Side-chain replacements in an antibody Fv directed at ZapB

The target was cell division protein ZapB from Nitrosomonadales: MQAELDRLENKITQLVQLNTRLREENHHLRQELAQALDQGQQCSEKIDRVKLRLEQLLEKLPEEPK

The starting Fv, with its heavy (HC) and light (LC) variable domains each numbered sequentially, was: VH: QVQLKQSGPGLVQPGGSLSITCTVSGFIMSKYAFHWVRQSPGKGLEWLGVIWIDGSSDYNTPFTSRLSINKDNSKSQVFFKMNSLQSNDTAIYYCARQYNNYGAPMDYWGQGTLVTVSA VL: DIQMTQSPVILSVSPGERVSFSCRASQSIYIYLHWYQQRTNGSPRLLIKYASILHSGIPSRFSGSGSGTDFTLSINSVESEDIADYYCQQADSLPLTFGAGTKLELK

Co-folded model of the target and the binder:
Amino acid sequence: MQAELDRLENKITQLVQLNTRLREENHHLRQELAQALDQGQQCSEKIDRVKLRLEQLLEKLPEEPK
Amino acid sequence: QVQLKQSGPGLVQPGGSLSITCTVSGFIMSKYAFHWVRQSPGKGLEWLGVIWIDGSSDYNTPFTSRLSINKDNSKSQVFFKMNSLQSNDTAIYYCARQYNNYGAPMDYWGQGTLVTVSA
Amino acid sequence: DIQMTQSPVILSVSPGERVSFSCRASQSIYIYLHWYQQRTNGSPRLLIKYASILHSGIPSRFSGSGSGTDFTLSINSVESEDIADYYCQQADSLPLTFGAGTKLELK
């Protein structure tokens, strides 16, 4: 029995499993990045829509120049 | 309502110049970059250039010597000018907006302007 | 320049079938891949952004997947209104580049 070969096989198996997990985490993180980029844009556009509505309301106010 | 409305179709003689105005409404123009893309049967969709929120521009390499993109935020307009047109410049030209995020898509496009370069 | 390769050139399907569109980048573009639909005489319409996010107002039968160099657009049950050309576009670096498109047609 080659105990040293068994230990090497176990370490290689662990490296393969770690590589698989890292690839899955990378994919998940890229999906989270996409969600964050999109949510940031949606938030900014909501703020801008409020700004536009406020500007429209301000134009409806009568101006009283000196 | 986000709108990008382009000036109408153009007939250009070889060697002539093309000007297209993209008039925008329904959003705060100064927060977006604007791209120009053309479409032809021979080359498909081809990116021409962009004007960024700070007013700087980048152009696709084949067009750097003859393309100019400008804008006027107060008029809600983006301007496309290309010189020295030849028959292979016949295409539909589009303006499109991009939110100021790295790698954002062109989420709204103009209706397109058909440009024909005739001999 | 980043080359975008779409396959197949034409997809012919019956209504209700599932279809997939392939897009491959010549180098990693991470998640900076967008899909557009173009109907006859129409402008390009954004469908999927950042490889996998459905754009607002797009029917849920559309989906996207992939990252890096290999990307897929899917329609899980094709409808007659889906007849169009479909383009992928990378947004990782300038010049922005598009695939040559895949035409979807009904049998």

All structures and outcomes described here are unverified predictions from a structural model, not measurements.

Round 1. The first replacement evaluated was tryptophan in place of HC Lys31, in CDR-H1, and the resulting Fv was predicted to bind more loosely than the parent sequence. The lysine had packed against target Asp48 and formed a salt bridge with it, despite lying near the like charge of target Lys51. The variant could not be placed reliably on the target. A bulky, neutral indole cannot form that ion pair, which probably explained the decline, and the lysine was retained.

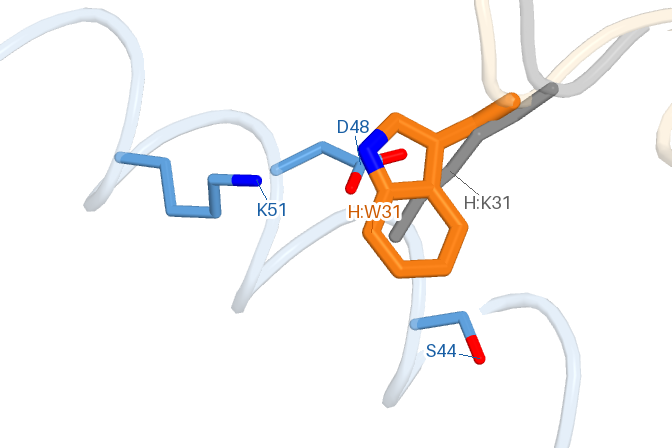
Tryptophan (orange) in place of HC Lys31 (gray), with target Ser44, Asp48 and Lys51 (blue). Throughout, dashed lines are the polar contacts of just the one model drawn; the discussion ignores those that don't recur across predictions.

Round 2. Engineered into the parent sequence, arginine in place of HC Lys31 left predicted binding about the same. Arginine reproduced both the packing and the salt bridge with target Asp48, and the close approach to target Lys51 was no longer seen. The site thus appeared to accept either long, positively charged side chain. With no clear advantage to arginine, the parent sequence stood.

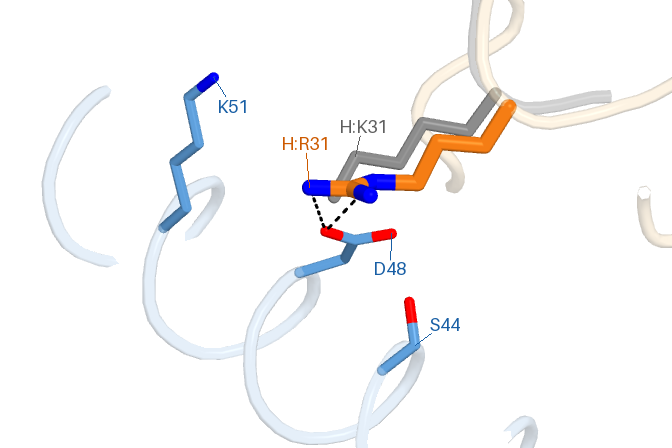
Arginine in place of HC Lys31, with target Ser44, Asp48 and Lys51.

Round 3. The variant with isoleucine in place of HC Tyr99, in CDR-H3, looked like a long step backward in the model. The tyrosine had lain against target Gln41 and Ser44 and made a hydrogen bond to the serine, whereas the variant had no dependable bound arrangement. Isoleucine is shorter, branched and entirely nonpolar, and was presumably a poor match for this polar stretch of helix. It was discarded.

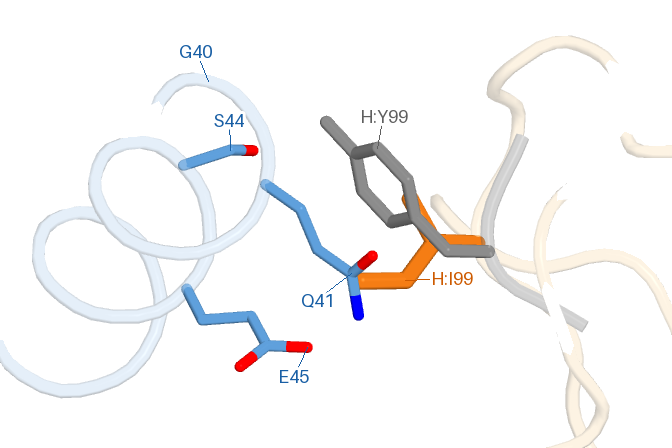
Isoleucine in place of HC Tyr99, with target Gly40, Gln41, Ser44 and Glu45.

Round 4. For tyrosine in place of HC Ile28, in CDR-H1, computed binding improved relative to the parent sequence. Isoleucine had rested on target Asp48 and Leu52. Tyrosine kept those contacts, extended them to target Lys51 and Glu55, and added a hydrogen bond to Glu55. The gain plausibly came from a ring broad enough to cover neighboring helical turns, tipped with a hydroxyl suited to a carboxylate. This variant became the parent sequence.

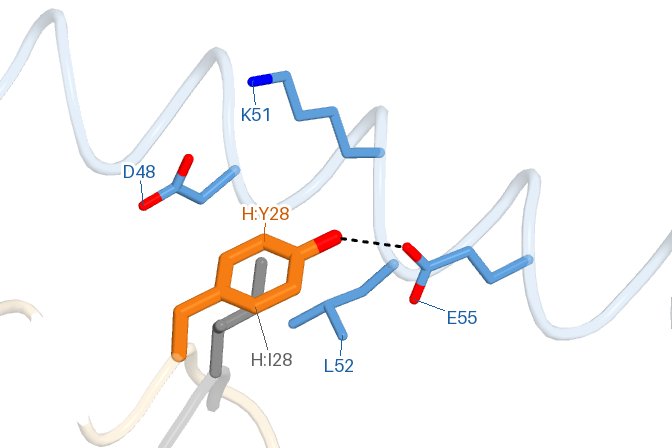
Tyrosine in place of HC Ile28, with target Asp48, Lys51, Leu52 and Glu55.

Round 5. Aspartate in place of LC Tyr32, in CDR-L1, with asparagine in place of LC Ile53, in CDR-L2, gave a predicted loss in affinity. Tyr32 had made no lasting contact, and the aspartate only grazed target Arg30. Ile53 had covered target Ala34, Gln35 and Asp38, while asparagine held none of them. LC Ile31 gained contact with target Gln31. The lost isoleucine packing was a reasonable suspect, although the two effects could not be separated. Neither replacement was kept.

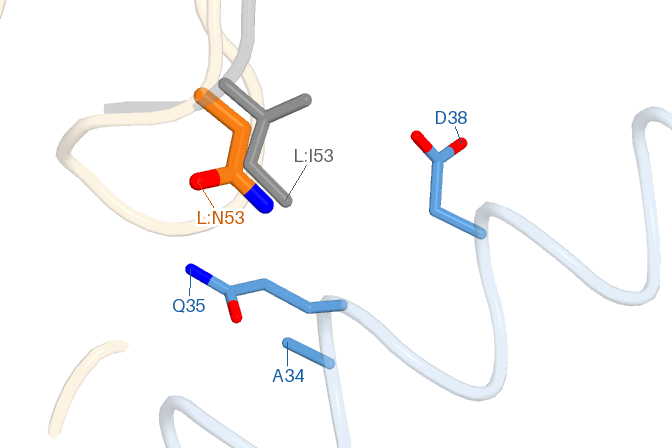
Asparagine in place of LC Ile53, with target Ala34, Gln35 and Asp38.

Round 6. Threonine in place of HC Tyr99 was evaluated with glycine in place of LC Ile31, in CDR-L1, and the result was a looser modelled binder than the parent sequence. Threonine still touched target Gln41 but no longer engaged Ser44, and glycine gave up the packing on target Arg30. Elsewhere, HC Tyr32 gained a hydrogen bond to target Gln41 and LC Tyr32 settled against Arg30. However, HC Lys31 and HC Asp107 lost hydrogen bonds to target Ser44 and Gln41, respectively, and LC Ile53 left target Asp38. Shortening either side chain could have been responsible, and both were restored.

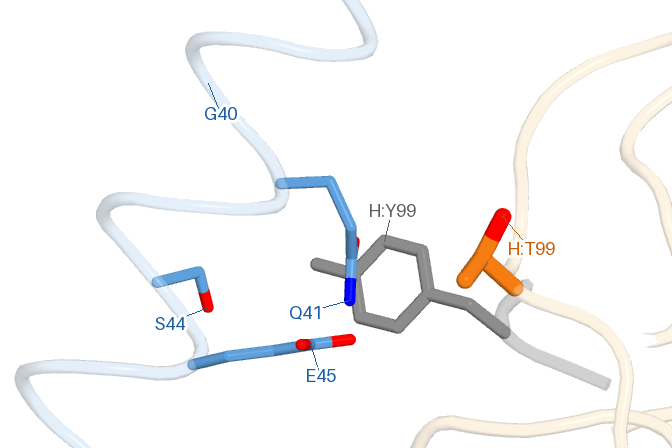
Threonine in place of HC Tyr99, with target Gly40, Gln41, Ser44 and Glu45.

Round 7. Introduced together into CDR-L2, methionine in place of LC Tyr50 and asparagine in place of LC Ser52 tightened predicted binding. Methionine packed on target Ala34 as tyrosine had, and asparagine brushed target Gln31, where serine had made no steady contact. LC Ile31 also gained packing on target Gln31 and LC Tyr32 a hydrogen bond to target Arg30, although LC Ile53 lost contact with target Asp38. A slimmer, flexible side chain over the small alanine may have let CDR-L1 sit better, but neither replacement was tested alone. Both entered the parent sequence.

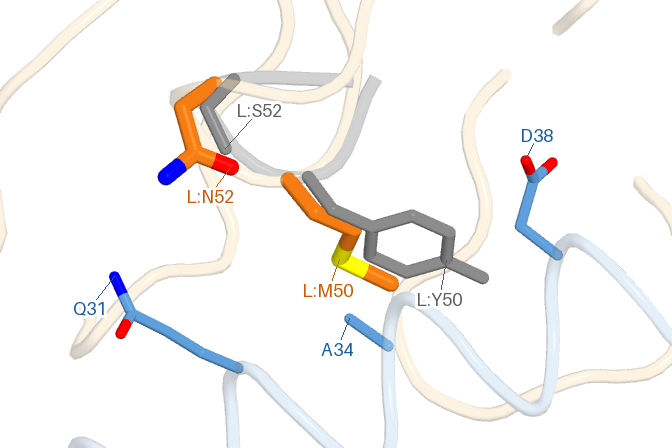
Methionine in place of LC Tyr50 and asparagine in place of LC Ser52, with target Gln31, Ala34 and Asp38.

Round 8. The variant carrying threonine in place of HC Asp107, in CDR-H3, and valine in place of LC Met50 looked like a setback in the calculations. The aspartate had hydrogen-bonded to target Gln41, though close to the like charge of target Glu45. Threonine removed that charge but scarcely reached the glutamine. Valine maintained contact with target Ala34, while HC Tyr99 lost its hydrogen bond to target Ser44. The lost polar contacts may have outweighed any relief of repulsion, though valine could also have contributed. The pair was dropped.

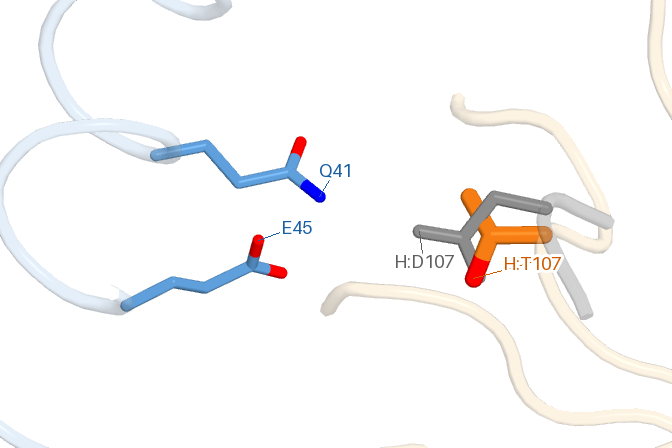
Threonine in place of HC Asp107, with target Gln41 and Glu45.

Round 9. With leucine in place of HC Phe27, in CDR-H1, and tyrosine in place of LC Ile53, predicted binding deteriorated. Both residues at HC position 27 made only glancing contact with target Leu52. The new tyrosine kept the packing on target Gln35 and hydrogen-bonded to the backbone of target Gln31, but abandoned Ala34. As in round 5, lost cover of that alanine accompanied a decline, although a change in the support that Phe27 gave its loop was also possible. The parent sequence was unchanged.

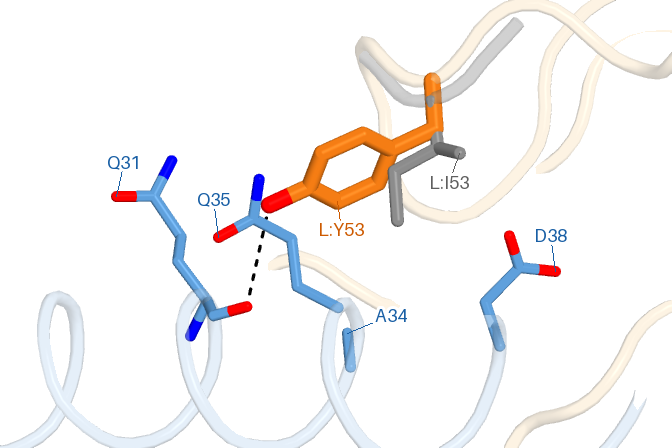
Tyrosine in place of LC Ile53, with target Gln31, Ala34, Gln35 and Asp38.

Round 10. Glutamate in place of HC Lys31, combined with isoleucine in place of HC Asn101, in CDR-H3, gave a large loss in computed affinity. The lysine had paired with target Asp48 and hydrogen-bonded to target Ser44. The asparagine had packed on target Leu37 and hydrogen-bonded to its backbone. No credible complex emerged for the variant. Glutamate would set a negative charge against Asp48, and isoleucine has no side-chain donor, so either could have done harm. Both were rejected.

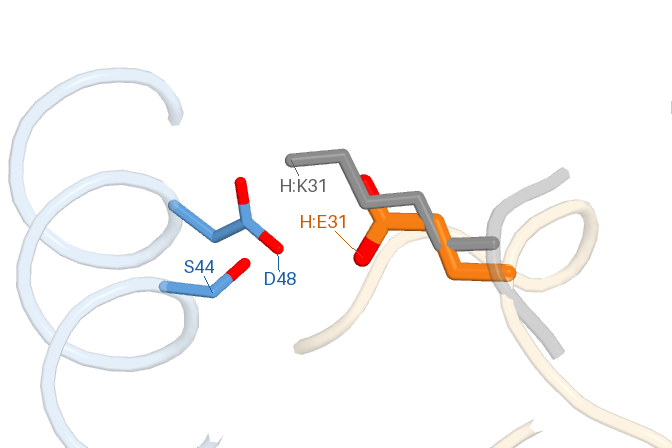
Glutamate in place of HC Lys31, with target Ser44 and Asp48.

Round 11. Lysine in place of HC Gly103 and alanine in place of HC Pro105, both in CDR-H3, were evaluated together, and the resulting Fv was predicted to bind more tightly than the parent sequence. Neither position made steady contact with the target, before or after. However, HC Tyr99 gained hydrogen bonds to the side chain and backbone of target Asp38, and HC Tyr32 gained one to target Gln41. HC Lys31 and HC Tyr99 lost their bonds to target Ser44, and HC Asn101 its packing on target Leu37. Glycine and proline strongly influence backbone conformation, so a reshaped loop was a plausible indirect cause. The pair was carried forward.

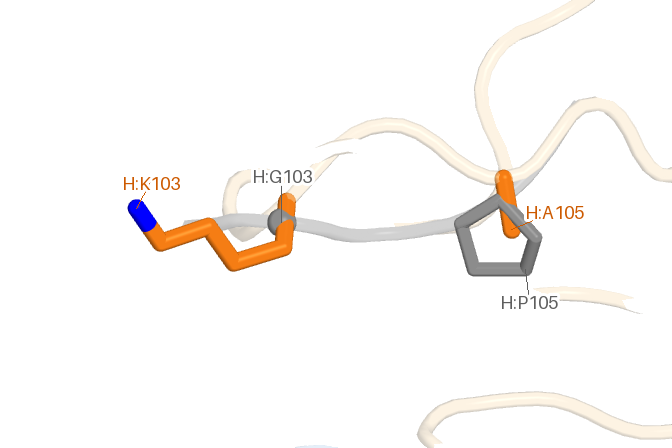
Lysine in place of HC Gly103 and alanine in place of HC Pro105, with no target residue near enough to be drawn.

Round 12. Placed in the parent sequence, lysine in place of HC Asp107 greatly loosened predicted binding. The aspartate's only notable feature at the interface had been its proximity to target Glu45, so charge reversal might have seemed attractive. Yet the model found no trustworthy binding mode, a result the contacts did not explain. An aspartate here often stabilizes the base of CDR-H3, a role that would also fit round 8. It was retained.

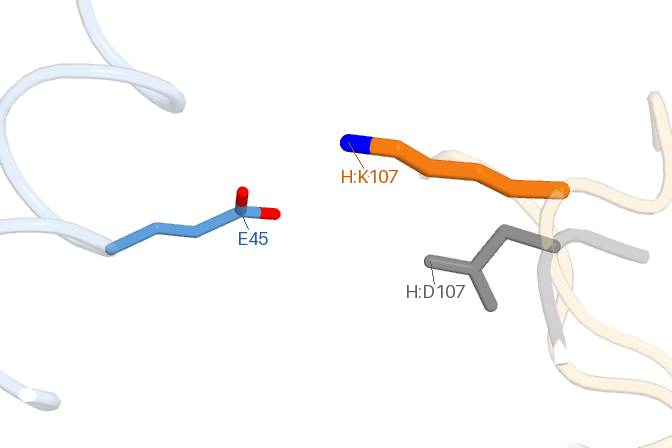
Lysine in place of HC Asp107, with target Glu45.

Round 13. The variant with phenylalanine in place of HC Tyr99 looked like a step backward in predicted affinity. The ring still packed on target Asp38 and Gln41, and its backbone hydrogen bond to Gln41 survived. The bonds to the side chain and backbone of Asp38 disappeared, and LC Ile53 lost the contact it had regained with that residue. Because only the hydroxyl was removed, this comparison pointed to its value beyond that of the ring. Tyrosine stayed.

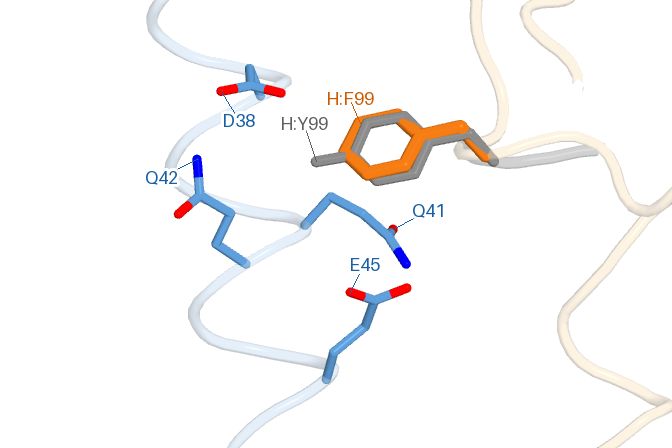
Phenylalanine in place of HC Tyr99, with target Asp38, Gln41, Gln42 and Glu45.

Round 14. For valine in place of HC Tyr32, in CDR-H1, with aspartate in place of HC Asn100, in CDR-H3, modelled binding deteriorated sharply. Valine lost the tyrosine's hydrogen bond to target Gln41, and aspartate only skimmed that glutamine, against which asparagine had packed. HC Tyr99 left target Asp38 to pack on Glu45 and hydrogen-bond to Asp48, while LC Tyr30 met target His27. These shifts suggested a displaced interface, perhaps from weakened contact with Gln41 or added negative charge near an acidic surface. Neither replacement was adopted.

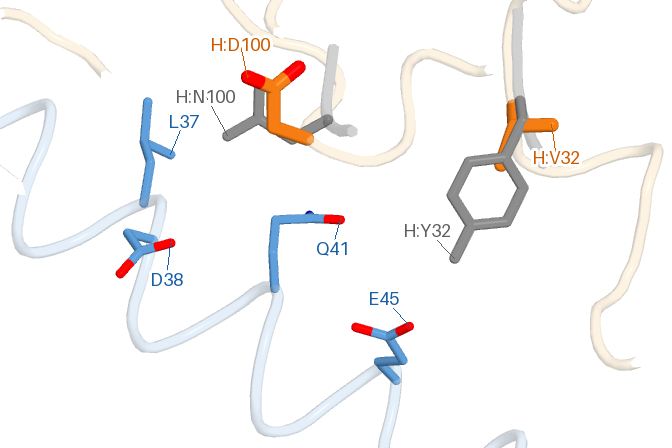
Aspartate in place of HC Asn100 and valine in place of HC Tyr32, with target Leu37, Asp38, Gln41 and Glu45.

Round 15. Leucine in place of HC Gly26, in CDR-H1, together with phenylalanine in place of HC Lys31, produced a large predicted loss in affinity. The glycine had only just reached target Leu52, while the lysine had supplied the salt bridge to target Asp48. The variant could not be positioned with confidence. Loss of the positive charge was consistent with rounds 1 and 10, although leucine might also have strained the loop. Both replacements were set aside.

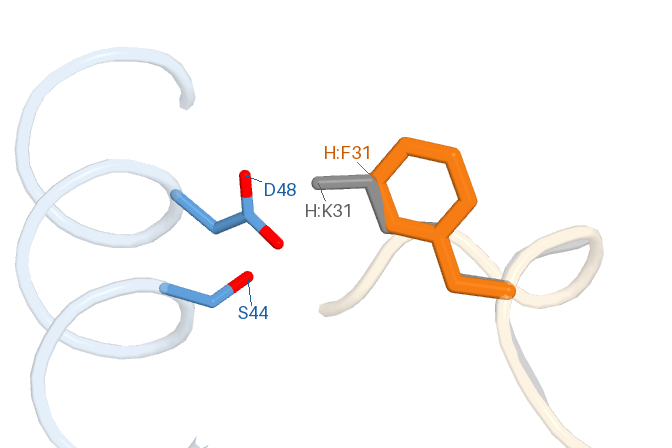
Phenylalanine in place of HC Lys31, with target Ser44 and Asp48, shown with the variant laid onto the earlier design's pose.

The best design overall came from round 11 and carried HC Tyr28, Lys103 and Ala105 with LC Met50 and Asn52. It was predicted to bind far better than the starting Fv, with moderate confidence in the modelled interface.

Its sequence was: VH: QVQLKQSGPGLVQPGGSLSITCTVSGFYMSKYAFHWVRQSPGKGLEWLGVIWIDGSSDYNTPFTSRLSINKDNSKSQVFFKMNSLQSNDTAIYYCARQYNNYKAAMDYWGQGTLVTVSA VL: DIQMTQSPVILSVSPGERVSFSCRASQSIYIYLHWYQQRTNGSPRLLIKMANILHSGIPSRFSGSGSGTDFTLSINSVESEDIADYYCQQADSLPLTFGAGTKLELK

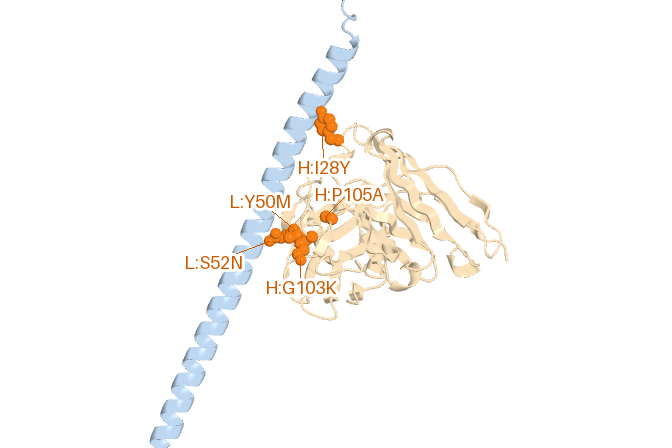
The whole final complex, with the target in pale blue, the binder in pale orange and the side chains that differ from the start as orange spheres.

Taken together, the predictions favored tyrosines and positive charges along the acidic part of the ZapB helix. HC position 28 benefited from a tyrosine spanning target Asp48 to Glu55, and HC position 31 called for lysine or arginine opposite Asp48. HC position 99 preferred both a ring and a hydroxyl, which engaged target Asp38 and Gln41. HC Tyr32 and Asn100 also held target Gln41. The salt bridges from HC Arg97 to target Glu45 and from LC Lys49 to target Asp38 were present in the final model but never tested, as was the packing of HC Tyr102 on target Leu33 and Leu37.

Around target Ala34, the predictions favored nonpolar packing by LC Met50 and Ile53, with LC Tyr30, Ile31 and Tyr32 gathered at target Arg30. They also favored the noncontacting pair HC Lys103 and Ala105. These preferences were less certain, since the evidence came from paired replacements or from contacts alone. The changes to avoid, by the same predictions, were removing the positive charge at HC position 31, trimming HC Tyr99, disturbing the residues around target Gln41, and replacing HC Asp107 merely because it lay near a like charge.